The target is a DUF4286 domain-containing protein from Bacteroidota.

Target sequence: MIIYNVTTKVTNNINEEWLRWMKQEHIPKIMATGLFHDFRICRLLEQDDQDGPTYSIQYFTDTLENYQTYLSEHAPALRQSSYLLFGSQFVSFRTVMQVV

Starting minibinder sequence: QIPLDPTLRAEIKRASKLMSKLLKTLKTFLIKQLKFSEKKADKIVEKAKKKYDKKQKEYEKKGKPVKEVNVTDEIKKN

Computed backbone of the complex, before any changes:
């Protein structure tokens, strides 16, 4: 099992709207690709939250190929929509992991 | 060197500040979860920051800040 993990720091100003958008729009669009069969979103504890909270969003799939297809065919358009809505007010790093 | 629009410059600065703080979270992940030494974790984080900064120079031509860095390759290389 493969986990596509996105760790995201958001500013306090956008946090409520960003969470709503994530749950109602962005995550559903990613799931609609059919490449992931589950997701989880968590707020990270024990972080420096002065500028805003940090979240982990995990998408679960069976193959590394599904993750690579997502990156090449879907991710560019989905990144563009986030630039239009939130500008510089969130940043992420991503990791890909295998359940052992 | 043509100065950036002040609004874009402020957005890039905010994104870079957030990314620097987020990379501290990456360091903790590397040490605590992946069991890297602090020295190796610092090196991976430094490479991730350099990758982010290089991408930001390209994105200035597009008029927007970089929001994401893929760190998988940096982890694999170390």

No binder here has been made or tested; all structures and binding effects are predictions.

## Variant 1

Think of the binder edits F29V + Y59F + N70H as a predicted downgrade to binding. In the first helix, shortening F29 loses its packing on target M97. In the second, removing Y59's hydroxyl ends steady contact with target Y83. Strand residue 70 touches target R94 either way. The starting design remains the parent, the best so far, on which edits are made.

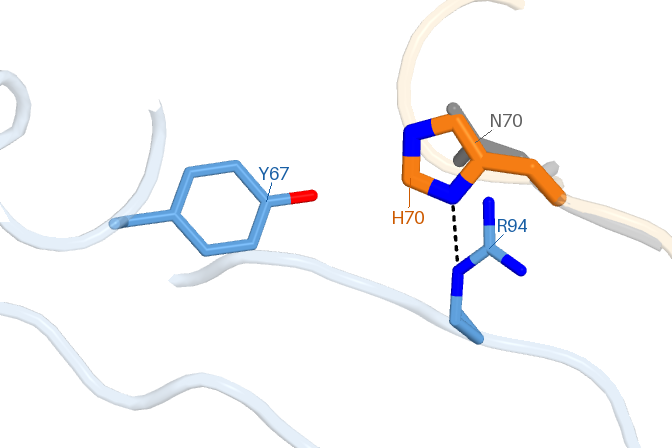
N70H beside target Y67 and R94, with the old side chain gray, the new one orange and target residues blue. Each close-up shows one of several predicted models, with close polar atoms joined by dashes; the discussion ignores those that don't recur across predictions.

## Variant 2

Following K17R + K67N, predicted binding is enhanced, and this variant becomes the parent. In the binder's loop, asparagine gives up lysine's contacts with target S82 and Y83 but hydrogen-bonds to the backbone of target G87 and F90. A short amide may suit this exposed backbone. Helix residue 17 loses its salt bridge to target D51, so the loop edit is the likelier contributor.

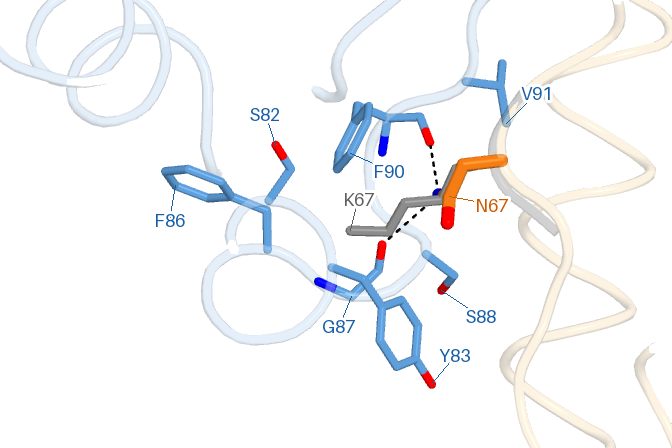
K67N among target S82, Y83, G87 and F90.

## Variant 3

The predicted effect of L18V + N67Y on binding, judged against the parent, is a large reduction. Tyrosine packs on target Y83 and F90 but loses the amide's hydrogen bonds. In the first helix, the shorter valine keeps target V91, trading T11 and Q89 for K9. Either change could be responsible.

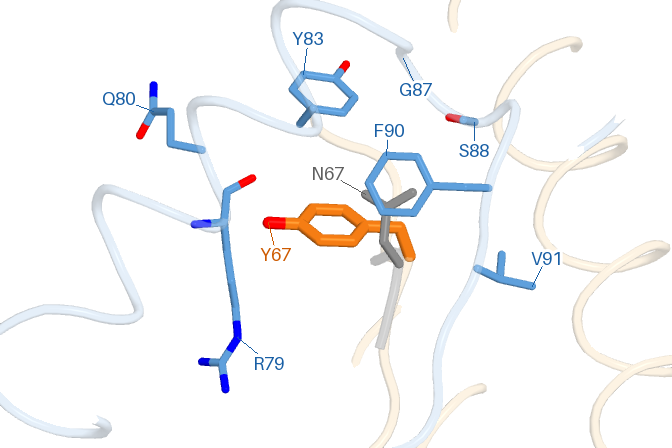
N67Y near target Y83, G87 and F90.

## Variant 4

Think of P65L + E68Q + T72N as a predicted upgrade, with all three edits carried forward. Loop residue L65 adds packing on target S88 and a backbone hydrogen bond to target Y83. Strand residue Q68 trades salt bridges with target R79 and R94 for packing and a hydrogen bond, respectively. In the third helix, N72 keeps threonine's hold on target V96, adding packing on target T95 and a hydrogen bond to target Y67. The credit cannot be divided.

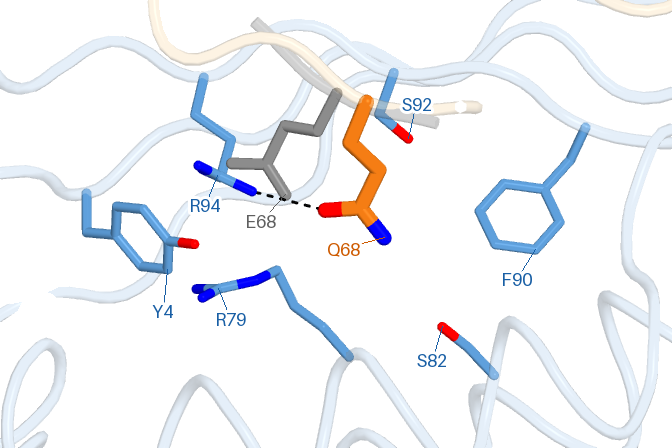
E68Q beside target R79, S92 and R94.

## Variant 5

Following R14A + L22A, predicted binding is greatly reduced. Both edits truncate side chains in the first helix. R14 loses its hydrogen bond to target S88 and its packing on Q89. L22 rests on target V91, S92 and F93, whereas alanine touches only K9, probably leaving that largely hydrophobic patch poorly covered.

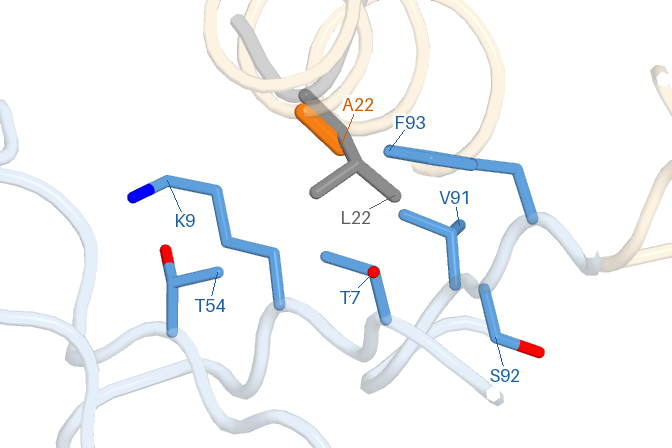
L22A near target K9, V91, S92 and F93.

## Variant 6

The predicted effect of L65G + N70M on binding is neutral, so the parent stays. Glycine loses the contact with target S88 and only grazes Y83, while methionine spreads along target R94, T95 and V96. The changes may offset each other, or neither may matter much.

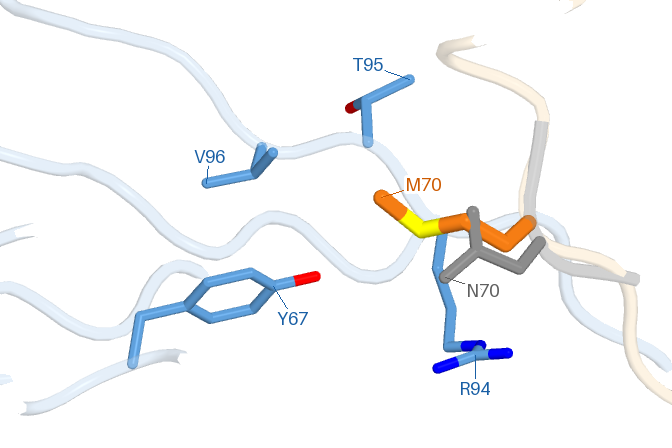
N70M beside target R94, T95 and V96.

## Variant 7

Think of V69A + N72M as a predicted downgrade. V69 pairs backbone to backbone with target S92 and R94 and packs on F93; alanine instead touches target R79. Methionine loses N72's hydrogen bonds to target Y67 and V96. The binder's strand appears to slip, perhaps because valine favors strand geometry more than alanine does, or because the neighboring polar anchor is gone.

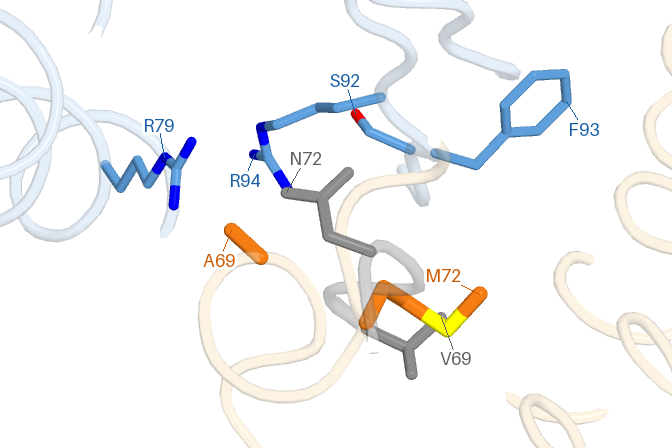
V69A + N72M near target R79, S92, F93 and R94, with the old binder laid onto the new pose.

## Variant 8

Following E11R + K64N + N67D, predicted binding is sharply reduced. Helix residue 11 still packs on target S88, and loop residue 64 has little contact to lose. Aspartate at 67 keeps target F90 but loses the hydrogen bond to G87 and the backbone pairing with S92. A plausible cause is that a carboxylate, unlike an amide, cannot donate to a backbone carbonyl.

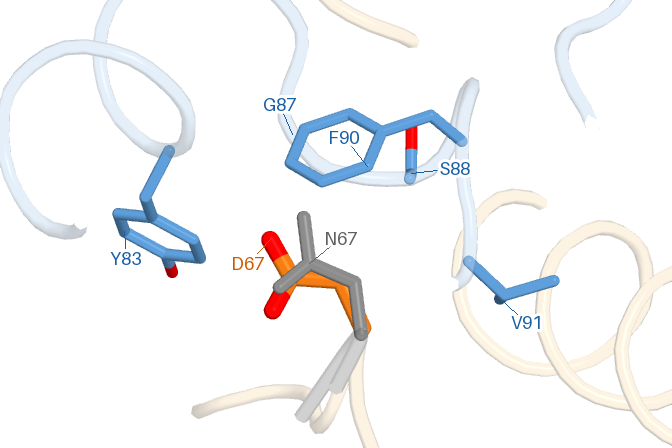
N67D near target G87, F90 and V91.

## Variant 9

The predicted effect of Q68E + N72D on binding is neutral, and neither edit is kept. Glutamate restores the salt bridges with target R79 and R94. Aspartate keeps target T95 and V96 but loses the hydrogen bond to target Y67. Exposed salt bridges often bring little net gain, because water already satisfies the charges.

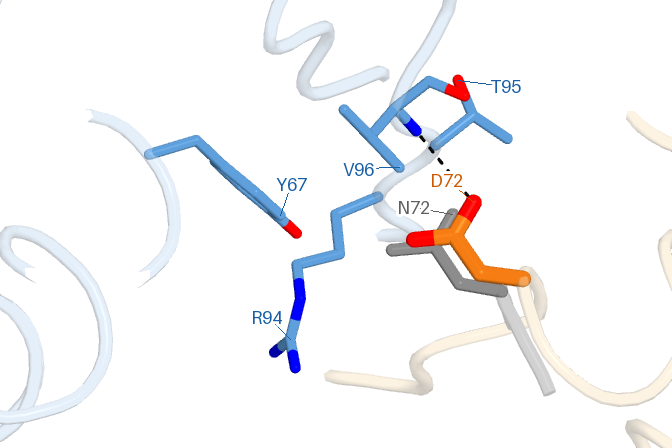
N72D beside target Y67, T95 and V96.

## Variant 10

Think of the binder edits T7I + L65V as neutral for predicted binding; the parent stays. Binder residue 7, in the first helix, has no lasting target contact in either form. V65 stops packing on target Y83 but retains the backbone hydrogen bond to it and the packing on S88. Together with variant 6, this suggests that position 65 is tolerant.

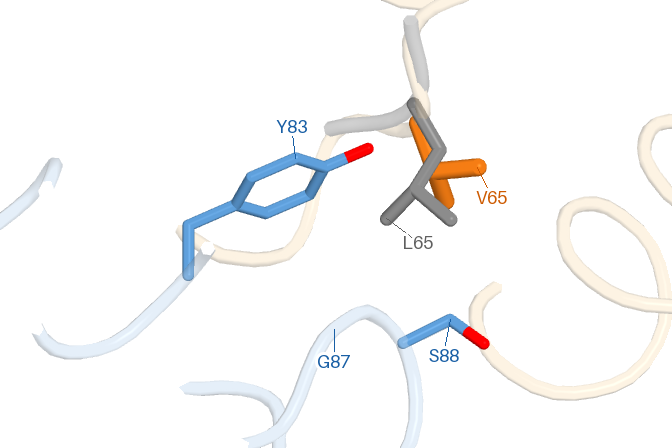
L65V beside target Y83, G87 and S88.

## Variant 11

Following A15L + V71E, predicted binding is much reduced. Helix residue 15 still packs on target S88. Loop residue 71 keeps target F93 and R94 and even gains a hydrogen bond to T95, while binder K21 loses its salt bridge to target D48. The contacts at the edited sites do not explain so large a drop. A charge against F93 or crowding by leucine could be costly.

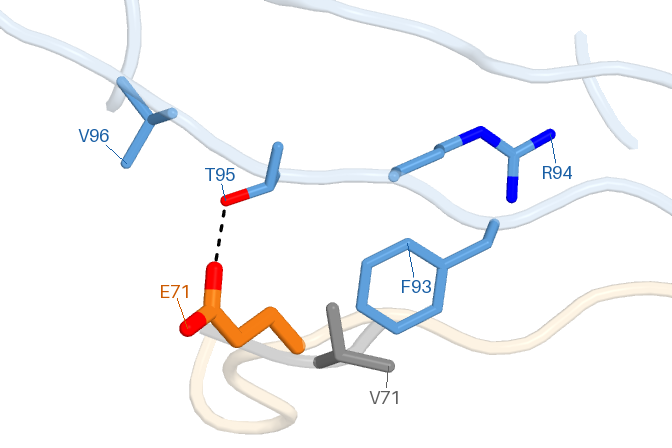
V71E beside target F93, R94 and T95.

## Variant 12

The predicted effect of R14A + L22R on binding is a large reduction. No reliable binding arrangement emerges, so new contacts cannot be described. Arginine brings a charge to the position facing target V91 and F93, which is probably unfavorable. However, R14A accompanies it, as in variant 5, so the two positions remain entangled.

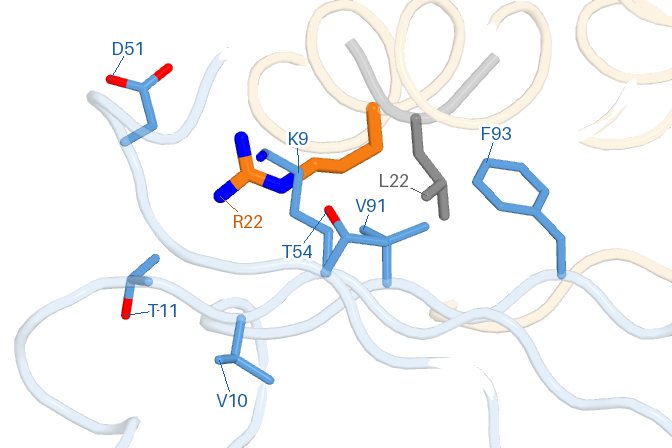
L22R with target K9, V91 and F93.

## Variant 13

Think of A15G + L18P + L22Q as a major predicted downgrade. Again, the binder's placement is uncertain. Glycine and proline tend to destabilize helices, and glutamine puts a polar group where leucine covers target V91 and F93. The first helix may lose both its shape and its hydrophobic face.

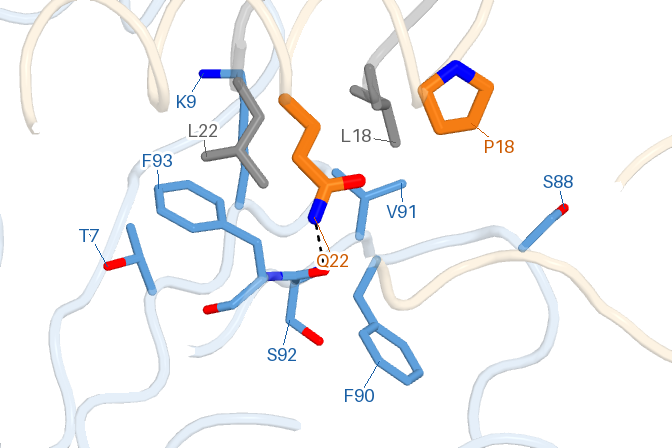
L18P + L22Q with target K9, V91 and F93.

## Variant 14

Following E11D + L18Y, predicted binding is essentially unaltered, and the parent stays. Residue 11 of the binder still packs on target S88. Tyrosine keeps leucine's contacts with target K9, D51 and V91, reaches T11 and hydrogen-bonds to D51's backbone. There seems to be room for a ring here, though the added contacts bring no evident benefit.

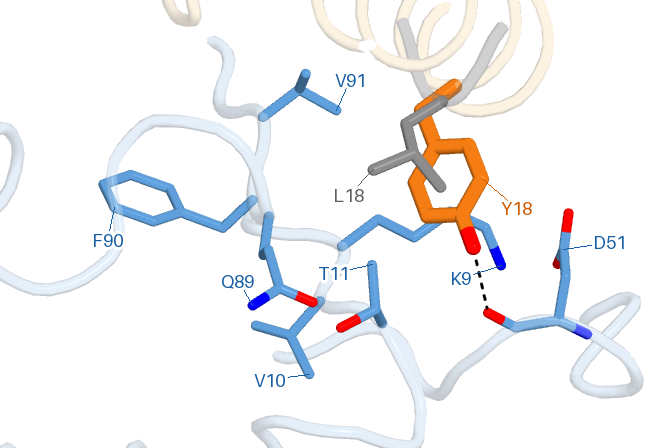
L18Y among target K9, T11, D51 and V91.

## Variant 15

The predicted effect of R17K + Q68N on binding is neutral, so neither edit is retained. In the current parent, R17 does form a salt bridge with target D51, and lysine preserves it. The shorter N68 loses target R79 but keeps the hydrogen bond to R94. Both conservative edits leave the main polar pairing intact.

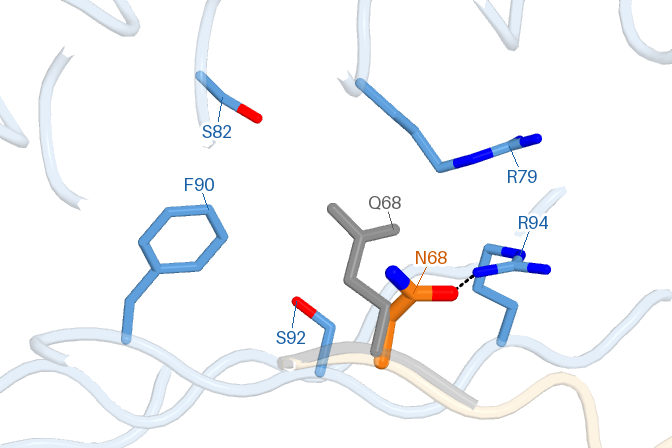
Q68N near target R79, S92 and R94.

## Variant 16

Think of A15V + R17H as a predicted upgrade, which becomes the parent. Valine keeps alanine's packing on target S88 and also reaches V91, a contact that leucine does not gain in variant 11. It may fill a small gap beside the hydrophobic patch. Histidine replaces the salt bridge to target D51 with a hydrogen bond. Neither edit is tested alone.

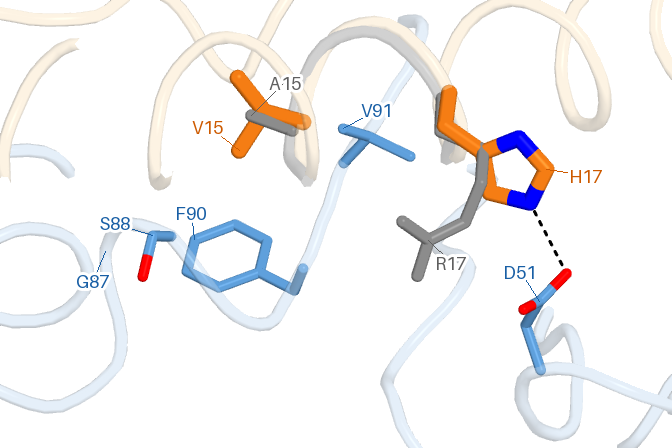
A15V + R17H beside target D51, S88 and V91.

## Variant 17

Following L26Q + N70I, predicted binding is strongly reduced. In the first helix, glutamine still touches target F93 and gains a hydrogen bond to target T7, while I70 packs on target R94. Elsewhere, binder V15 loses target V91 and binder H17 loses its hydrogen bond to target D51. Since hydrophobic methionine is tolerated at 70 in variant 6, a polar group against F93 is the likelier problem.

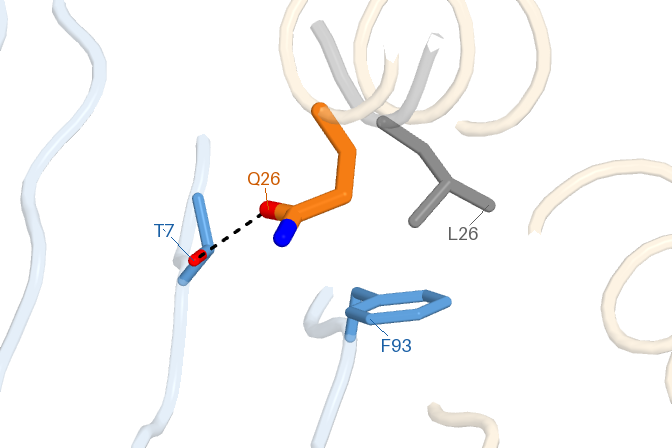
L26Q beside target T7 and F93.

## The overall best

Variant 16 is the best design, with a confidently modelled interface and far better predicted binding than the start. It carries A15V + K17H + P65L + K67N + E68Q + T72N.

Final sequence: QIPLDPTLRAEIKRVSHLMSKLLKTLKTFLIKQLKFSEKKADKIVEKAKKKYDKKQKEYEKKGKLVNQVNVNDEIKKN

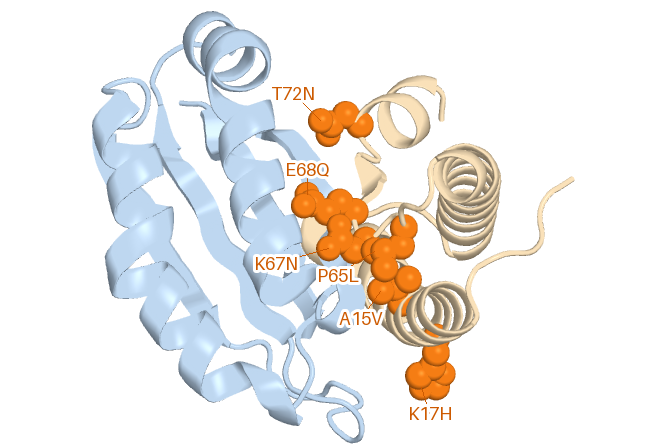
The final complex, with the target pale blue, the binder pale orange and side chains that differ from the start as orange spheres.

## What the predictions favor

The predictions favor a hydrophobic helix face over target V91 and F93, supplied by binder V15, L18, M19, L22 and L26, with F29 reaching target M97. Position 18 also accepts tyrosine. Around this face, binder R14 hydrogen-bonds to target S88, while H17 and K21 offer polar or positive partners to the acidic target loop containing D48 and D51.

They also favor pairing with the target's strand from S92 to R94, through the backbones of binder N67, V69 and V71. Asparagine is the preferred residue at 67, and the valines pack on target F93. Position 72 suits a short polar side chain that can hydrogen-bond to target V96's backbone. Position 68 accepts glutamine, asparagine or glutamate, and position 65 is permissive.

Every variant combines edits, so the cautions are inferences. Avoid shrinking L22, F29 or V69, removing R14, putting tyrosine or aspartate at 67, or introducing helix breakers into the first helix. Keep polar and charged side chains out of binder positions 22, 26 and 71, even when they offer a new hydrogen bond.